The starting design is a 112-residue nanobody (VHH) that lies against a helical face of the flagellar secretion chaperone FliS from Spirochaetota.

Target sequence: MNTDPLRAYRQTRVKTASQGQLIVMLYNEGLKQLKTAEREFQSSQPKLELVHNAIVKAQDIITELMVSLDFEKGGDIAQNLFHLYMYFNQKLVDVNLSKDASNLHEVYSLMESLRDAWAEIENTVPRQDHQVTGGVNLAG

Starting nanobody sequence: EVQLVESGGGLVQAGGSLRLSCVASGITSDLPNLAWYRQPPGNERDWVATIFLLIKTYADSVKGRFTVSRDNAKNTLYLQMNSLEPEDTATYYCWDLTLSIWGQGTLVTVSS

Co-folded model of the target and the binder:
């Protein structure tokens, strides 16, 4: 059985990364698990255990993102993200029940866009931006 | 209390364009998080596009052809559909991600 990739991620990268980098790393691992499930769905004989395990790992990562939200500092953005993460986890339950890959693609596409938005913020602000914890700054 | 009402559907020739509207009433948020879904005749509802805060995402089948946008002054979400294909024929629904409510739908028919 695969080990918990979130644990390895924390022990190796967390000690040297900023808060924004940690969020991007979590998104990247979640996206990896979702892609693994998507690829297995597209195989000629999908192994449902592999799909299930990847989805559960993605849900664990989304839950980690949710638990890390700072509602005092994040305000409306943190609340929007909380609802979105709840929505993602429910959609992923539905994927396991219905075996409908379209819900998986929806979650993947939005998480990928959020990852990109977080990475853009990390590249364009000072490295010591500690004001955005678990949220996304979408200055337009 | 909150209601979503879609409009702008109709009959259009392949290659044509159409703009759908979703008017949200009773919303208290400045940036409502909304999605478009569509249900082809005899099929399940499929995700089309989402606007979350300022982020816009699209299903692969519509990327480059459809654009989602929001007019906050009118509490209206738009779906601009260009280069329409017969496979885009469906009832289009607006969905609020936070409140988990659907609109009633607007029919789009694309003829070849």
């Amino acid at each position: 059985m695969n080990t918990d990739p979130l644990r390895a991620y924390r022990q190796t990268r967390v000690k040297t990364a900023s808060q924004g980098q940690l969020i991007v790393m979590l998104y990247n691992e979640g996206l990896k698990q979702l892609k693994t499930a998507e690829r297995e769905f597209q195989s000629s004989q999908p192994k449902l255990e592999l799909v299930h395990n990847a989805i559960v790992k993605a849900q664990d990562i989304i839950t980690e993102l949710m638990v890390s939200l700072d509602f005092e500092k994040g305000g409306d953005i943190a609340q929007n993200l909380f609802h979105l993460y709840m929505y993602f986890n429910q959609k992923l339950v539905d994927v396991n029940l219905s075996k409908d890959a379209s819900n998986l693609h929806e979650v993947y596409s939005l998480m990928e866009s959020l990852r990109d938005a977080w990475a853009e913020i990390e590249n364009t602000v000072p490295r010591q931006d500690h004001q955005v914890t678990g949220g996304v700054n979408l200055a337009g | 209390e909150v209601q979503l009402v879609e409009s702008g559907g109709g009959l259009v020739q392949a290659g044509g364009s159409l703009r759908l509207s979703c008017v949200a009433s009773g919303i208290t948020s400045d940036l409502p998080n909304l999605a478009w879904y569509r249900q082809p005749p005899g099929n399940e509802r499929d995700w089309v596009a989402t606007i979350f805060l300022l982020i816009k995402t699209y299903a692969d089948s519509v990327k480059g052809r459809f654009t989602v946008s929001r007019d906050n002054a009118k509490n209206t979400l738009y779906l601009q559909m260009n280069s329409l294909e017969p496979e885009d024929t469906a009832t289009y629904y607006c969905w609020d991600l936070t409140l988990s409510i659907w609109g009633q739908g607007t029919l789009v028919t694309v003829s070849s």

Residues are numbered sequentially along each chain, not by an antibody scheme. The structures are computed, and the effect of each swap is inferred from a model's assessment of the predicted interface, with nothing measured.

In the binder's CDR2, F52, L53, I55 and T57 cover a patch that includes target L81, L84, L110 and L114. Framework Y37 hydrogen-bonds to target Y87, K91 and E106, while framework W47 rests on target H105, E106 and S109. From CDR1, N33 hydrogen-bonds to target N80. In CDR3, W95 and L97 meet target Y87, and T98 meets target H83. Each round alters the best design so far, called the template, and is judged against it. All swaps are in the binder.

## Round 1: L53F and L54I

In CDR2, L53 sits against target N80 and L138, while L54 only grazes target A139 and G140. With both swaps, the modelled interface deteriorates sharply, and the template is kept. The model cannot place the variant with confidence. A rigid ring at 53 or branching near the backbone at 54 could disturb the loop, but their effects cannot be separated.

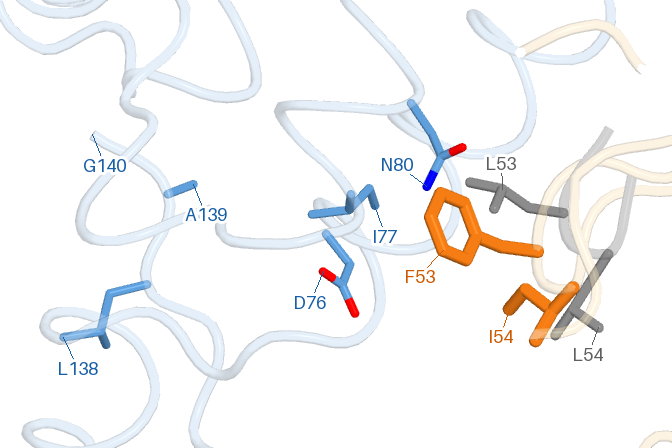
L53F and L54I near target N80, L138, A139 and G140, with old side chains in gray, new ones in orange and target residues in blue. In every panel, a dashed line is a polar contact in that particular model; the description keeps to bonds found in a majority of the models.

## Round 2: F52L

F52 in CDR2 nestles among target N80, L81, L84, L110 and L114. Leucine here is predicted to be strongly deleterious and is discarded. No reliable binding pose emerges, which suggests that this leucine-lined hollow needs a larger, flatter side chain to fill it.

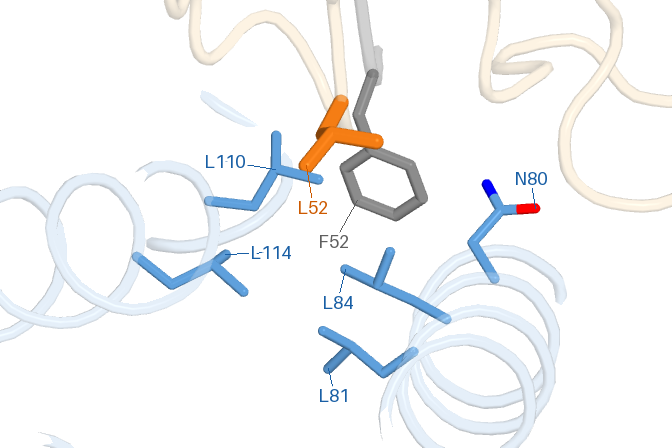
F52L with target N80, L81, L84, L110 and L114.

## Round 3: I55L and A59W

Both positions are in CDR2, where I55 contacts target S113, L114 and L138, and A59 just reaches target H105. The pair is predicted to be neutral, so the template stands. L55 trades target L138 for A117, and W59 lies against target S102 and H105. The added surface brings no evident net benefit.

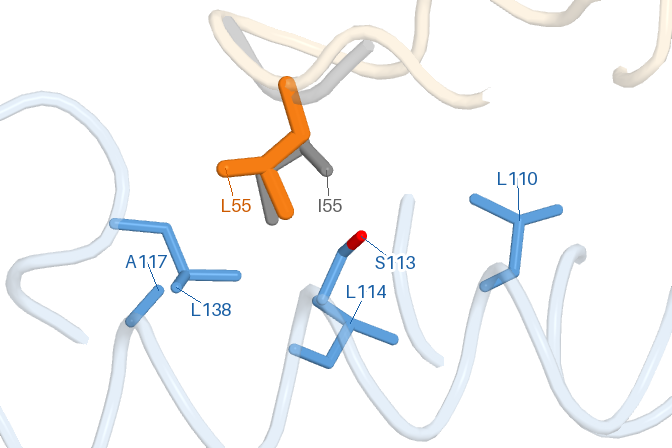
I55L with target L110, S113, L114, A117 and L138.

## Round 4: L53Y and I55V

These swaps replace L53, which touches target N80 and L138, and I55, which touches target S113, L114 and L138. The modelled interface improves, and the variant becomes the template.

Y53 keeps the leucine's contacts, adds target I77 and hydrogen-bonds to target N80. The smaller V55 stays on target S113 and L114. Elsewhere, binder T57 gains a hydrogen bond to target S113, and binder Y37 loses its bond to target K91. Tyrosine plausibly suits a site with both nonpolar and amide neighbors, although valine may share the credit.

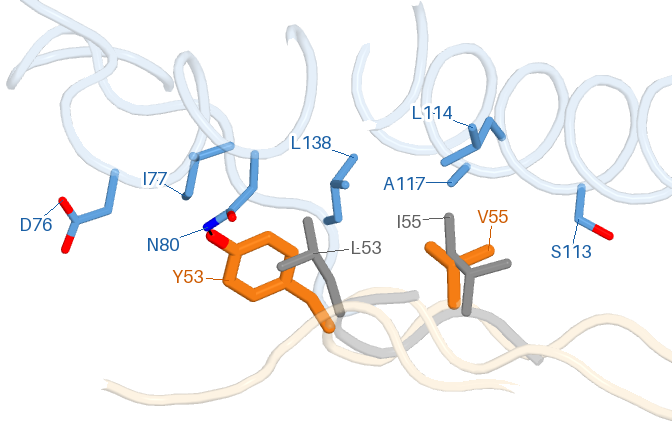
L53Y and I55V with target I77, N80, S113, L114 and L138.

## Round 5: T50D and T57V

In CDR2, T50 rests on target L110, while T57 contacts target S109 and L110 and hydrogen-bonds to target S113. By the model, the variant is far less likely to bind, and it is dropped. Its position on the target is uncertain. Aspartate would put a charge against target L110 and near the acidic target E106, a plausible cost, but valine's contribution is unknown.

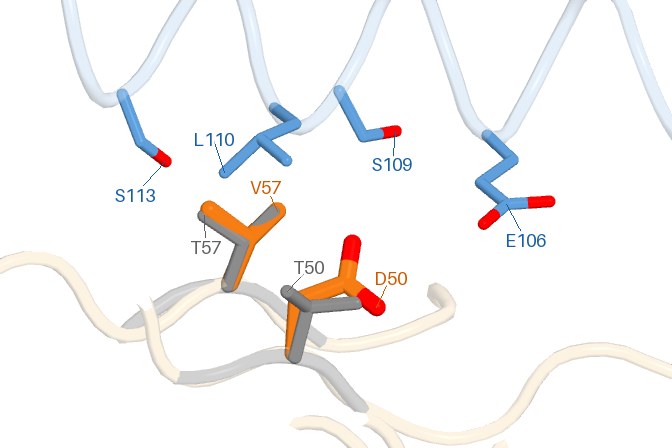
T50D and T57V, laid onto the template's pose, with target E106, S109, L110 and S113.

## Round 6: Y53Q

Y53 lies along target I77, N80 and L138, with a hydrogen bond to N80. Glutamine causes a large deterioration in the modelled interface, so tyrosine stays. Q53 retains only target I77. Although glutamine can form hydrogen bonds, its flexible chain apparently cannot reproduce the ring's packing or the link to target N80.

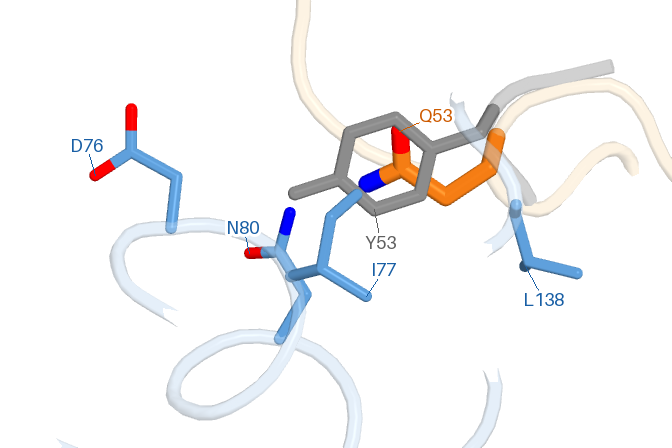
Y53Q with target D76, I77, N80 and L138.

## Round 7: Y53D and K56H

Y53, with its packing on target I77, N80 and L138 and its bond to N80, is replaced along with K56, a CDR2 residue that brushes target S113. The combination is predicted to be highly deleterious and is not retained. D53 scarcely reaches target I77, while H56 remains marginal to target S113. Losing tyrosine is the likelier cause, given round 6, and aspartate may also be repelled by target D76.

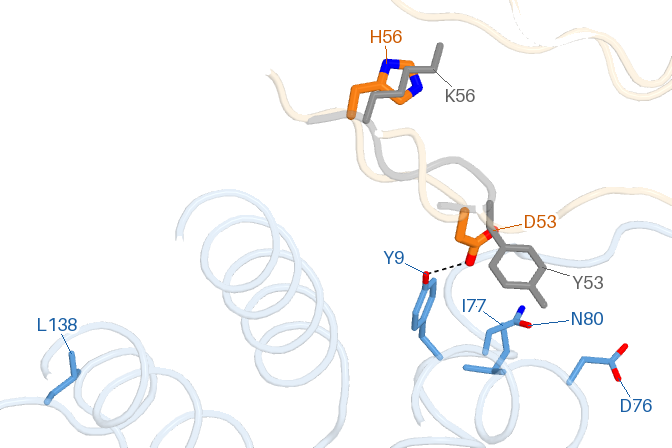
Y53D and K56H with target Y9, D76, I77, N80 and L138.

## Round 8: Y53F and V55I

This round removes the hydroxyl from Y53, the hydrogen-bond partner of target N80, and enlarges V55, which sits on target S113 and L114. The modelled interface deteriorates markedly, leaving the template as it is.

F53 still meets target I77 and N80 but makes no hydrogen bond, and I55 extends to target A117. Binder F52 loses target L138, binder L97 loses target Y87, and the bond from binder T57 to target S113 disappears. The missing hydroxyl may matter, but extra bulk at 55 could also shift the loop.

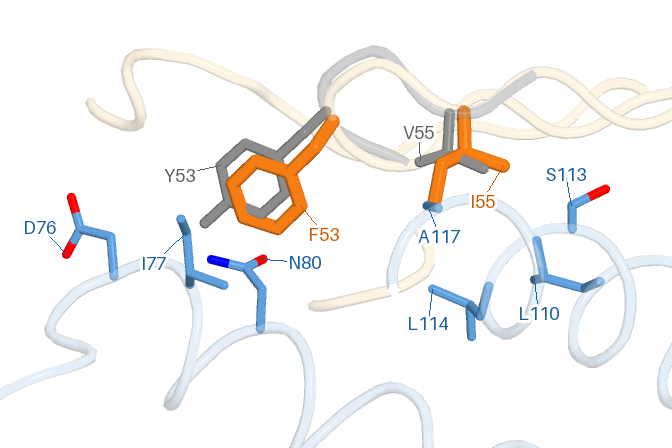
Y53F and V55I with target I77, N80, S113, L114 and A117.

## Round 9: T57A

T57 packs against target S109 and L110 and hydrogen-bonds to target S113. Alanine is predicted to be beneficial and is carried forward.

A57 preserves the packing, and the backbone of binder K56 now bonds to target S113 instead. A smaller side chain probably lets the loop settle closer to the helix. The threonine hydroxyl appears dispensable, so its loss alone is unlikely to explain round 5.

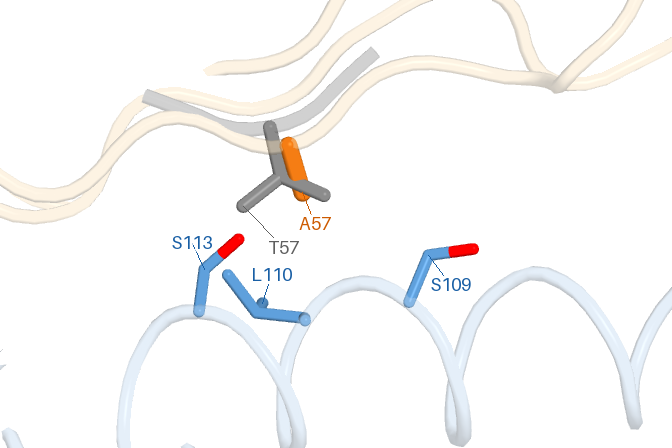
T57A with target S109, L110 and S113.

## Round 10: T50A and Y58I

T50 contacts target L110, and Y58 in CDR2 skims target H105 and S109. The doubly swapped design is much less likely to bind, by the model, and is set aside. A50 still meets target L110, and I58 still skims target S109. These small differences do not explain the result, and neither swap is isolated.

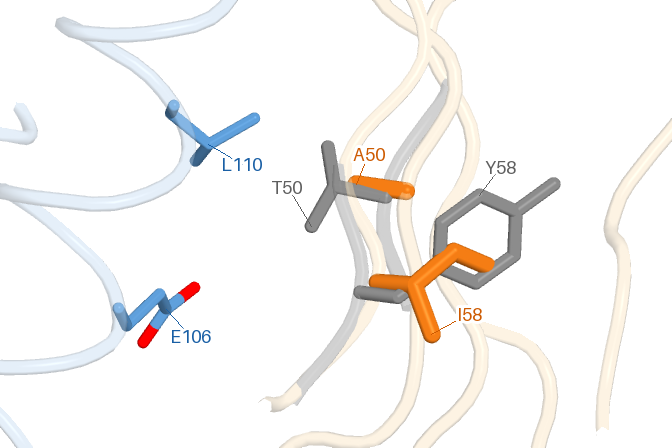
T50A and Y58I with target E106 and L110.

## Round 11: F52W and A59H

In this template, F52 contacts target N80, L81, L84, L114 and L138, while A59 has only a glancing contact with target H105. The modelled interface is essentially unchanged, and neither swap is adopted.

W52 occupies the same hollow, gaining target I77 and losing L138. H59 leans on target H105, while binder P32 parts from target N80. The hollow seems to accept a larger aromatic ring, at least alongside H59.

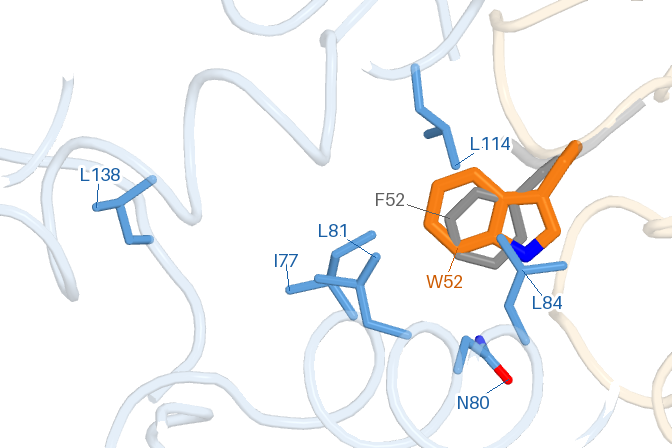
F52W with target I77, N80, L81, L84, L114 and L138.

## Round 12: P32E and Y58N

P32 in CDR1 rests on target N80, and Y58 lies at the fringe, by target H105 and S109. The predicted effect is neutral, and the template is retained. E32 has no consistent target contact, and N58 only grazes target S109. Binder Y53 and L54 pick up target P5 and D4, respectively. Neither the proline nor the ring at 58 appears essential, although the new contacts could mask a loss.

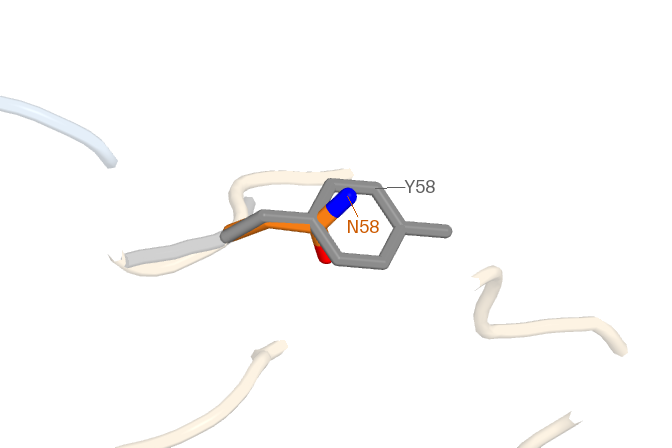
Y58N, with no target residue near enough to be drawn.

## Round 13: T50I

T50, which abuts target L110, is replaced by a larger, nonpolar residue. The modelled interface deteriorates, so threonine remains.

I50 keeps the contact with target L110. Binder N33 gains a hydrogen bond to the backbone of target N80, but the backbone of framework D60 loses its bond to target H105. The added bulk may nudge the binder out of position. With rounds 5 and 10, this hints at a site that favors threonine's size and polarity.

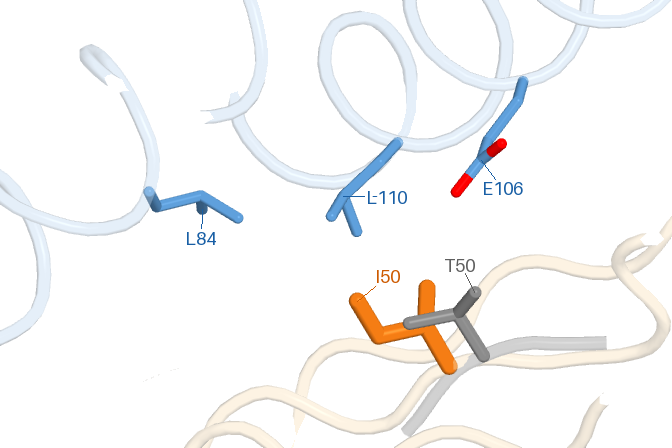
T50I with target L84, E106 and L110.

## Round 14: F52L

The swap from round 2 recurs on the current template, where F52 is surrounded by target N80, L81, L84, L114 and L138. By the model, binding becomes far less likely, and the swap is rejected. Again the binder cannot be placed reliably. Together with the tolerance of tryptophan, this points to a need for aromatic bulk.

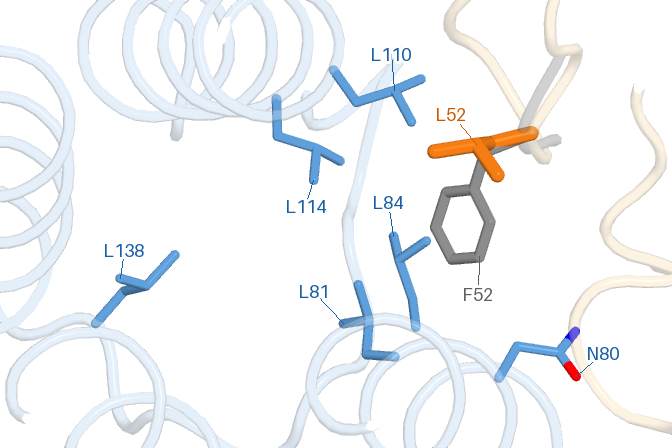
F52L with target N80, L81, L84, L110, L114 and L138.

## Round 15: L97I and T98H

In CDR3, L97 lies on target L84 and Y87, and T98 on target H83. The pair makes no appreciable difference to the modelled interface and is not kept.

I97 holds target L84 but loses Y87, while H98 both packs against and hydrogen-bonds to target H83. Binder Y37 regains its bond to target K91, and binder D60 loses its backbone bond to target H105. The gains and losses may simply cancel.

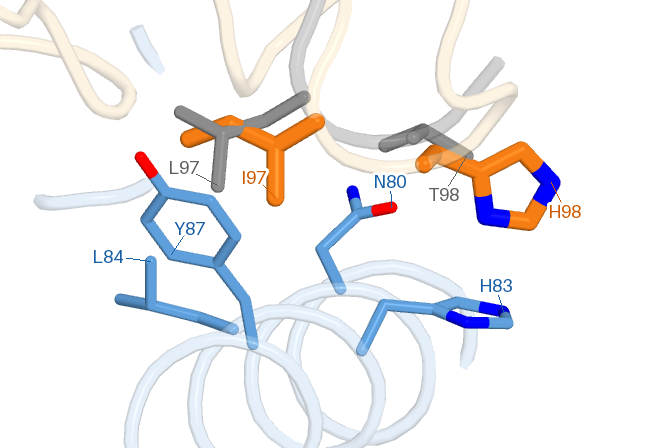
L97I and T98H with target N80, H83, L84 and Y87.

## Round 16: V55F

V55 fits against target S113 and L114. Phenylalanine is predicted to be severely deleterious, and valine is retained.

F55 reaches further, to target A117 and L138, and binder T50 gains a hydrogen bond to target E106. However, binder W47 loses target S109, and binder D60 loses both its packing and its backbone bond with target H105. The ring may act as a wedge, gaining local contact while lifting the framework from the helix.

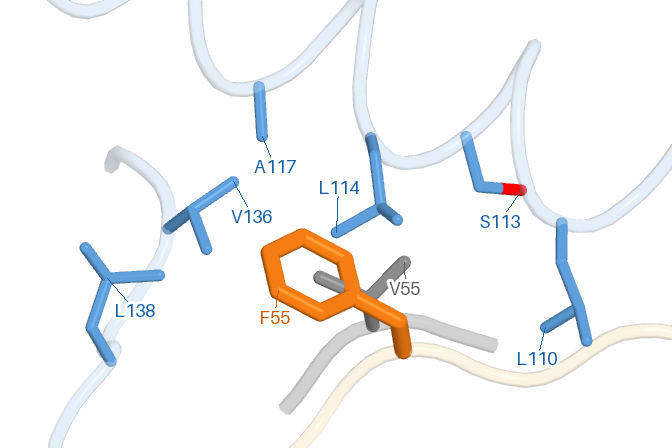
V55F with target S113, L114, A117, V136 and L138.

## Round 17: Y58K and L97I

Y58 makes only slight contact with target H105 and S109, whereas L97 packs against target L84 and Y87. The variant is more likely to bind, by the model, and replaces the template.

K58 remains peripheral, I97 keeps both of the leucine's partners, and binder Y37 recovers its hydrogen bond to target K91. That bond also returned with L97I in round 15, so isoleucine may favor it. That round was neutral, however, and neither swap is tested alone, so the source of the gain is unresolved.

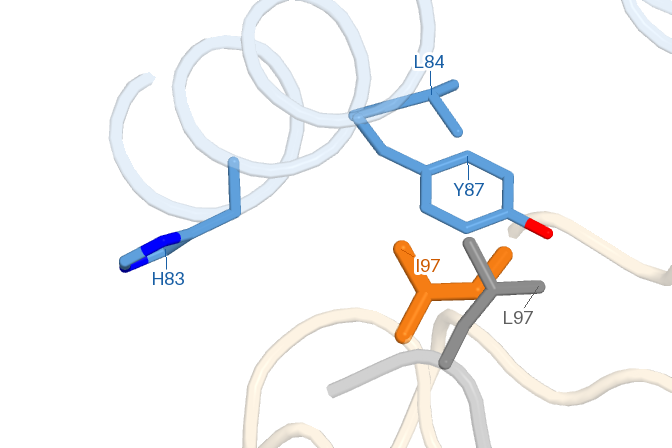
L97I with target H83, L84 and Y87.

## The final design and the target's preferences

The round 17 design is the best overall and carries L53Y, I55V, T57A, Y58K and L97I. Its modelled interface is far better than that of the start and is predicted with confidence.

Final nanobody sequence: EVQLVESGGGLVQAGGSLRLSCVASGITSDLPNLAWYRQPPGNERDWVATIFYLVKAKADSVKGRFTVSRDNAKNTLYLQMNSLEPEDTATYYCWDITLSIWGQGTLVTVSS

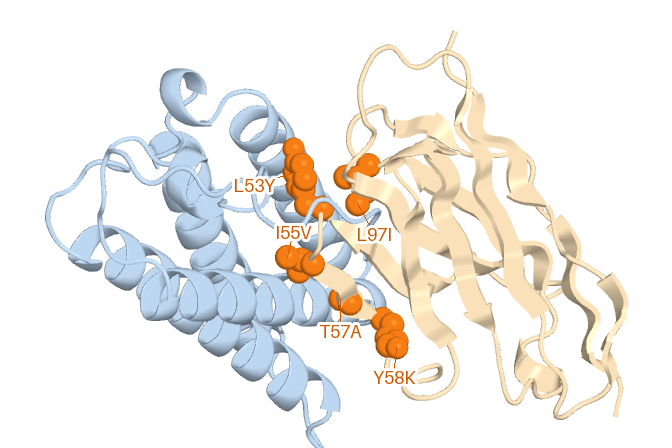
The whole final complex, with the target in pale blue, the binder in pale orange and the side chains that differ from the start as orange spheres.

The predictions favor an interface centered on CDR2. Binder position 52 needs an aromatic side chain for the hollow formed by target L81, L84 and L114. Position 53 does best with tyrosine, which combines packing on target I77 with a hydrogen bond to target N80. Along the helix bearing target S109, L110, S113 and L114, compact residues are preferred: threonine at 50, valine at 55 and alanine at 57, with the backbone of 56 bonding to target S113.

Around this core, the favored design keeps binder Y37 bonded to target Y87, K91 and E106, with W47 and D60 against target H105. It also has N33 and T98 bonded to target N80, and an aliphatic side chain at 97 over target L84 and Y87. Binder Y37, W47, D60 and N33 are never swapped, so their importance rests on contacts alone. Positions 32, 58 and 59 appear more tolerant, although isoleucine at 58 occurs in a strongly disfavored pair.

The predictions argue against leucine at 52, glutamine at 53, isoleucine at 50 and phenylalanine at 55. With less certainty, because they come in paired swaps, they also disfavor aspartate or alanine at 50 and aspartate or phenylalanine at 53. On this face of FliS, the model favors a close fit of CDR2 that leaves the framework seated over bulk that merely adds contacts.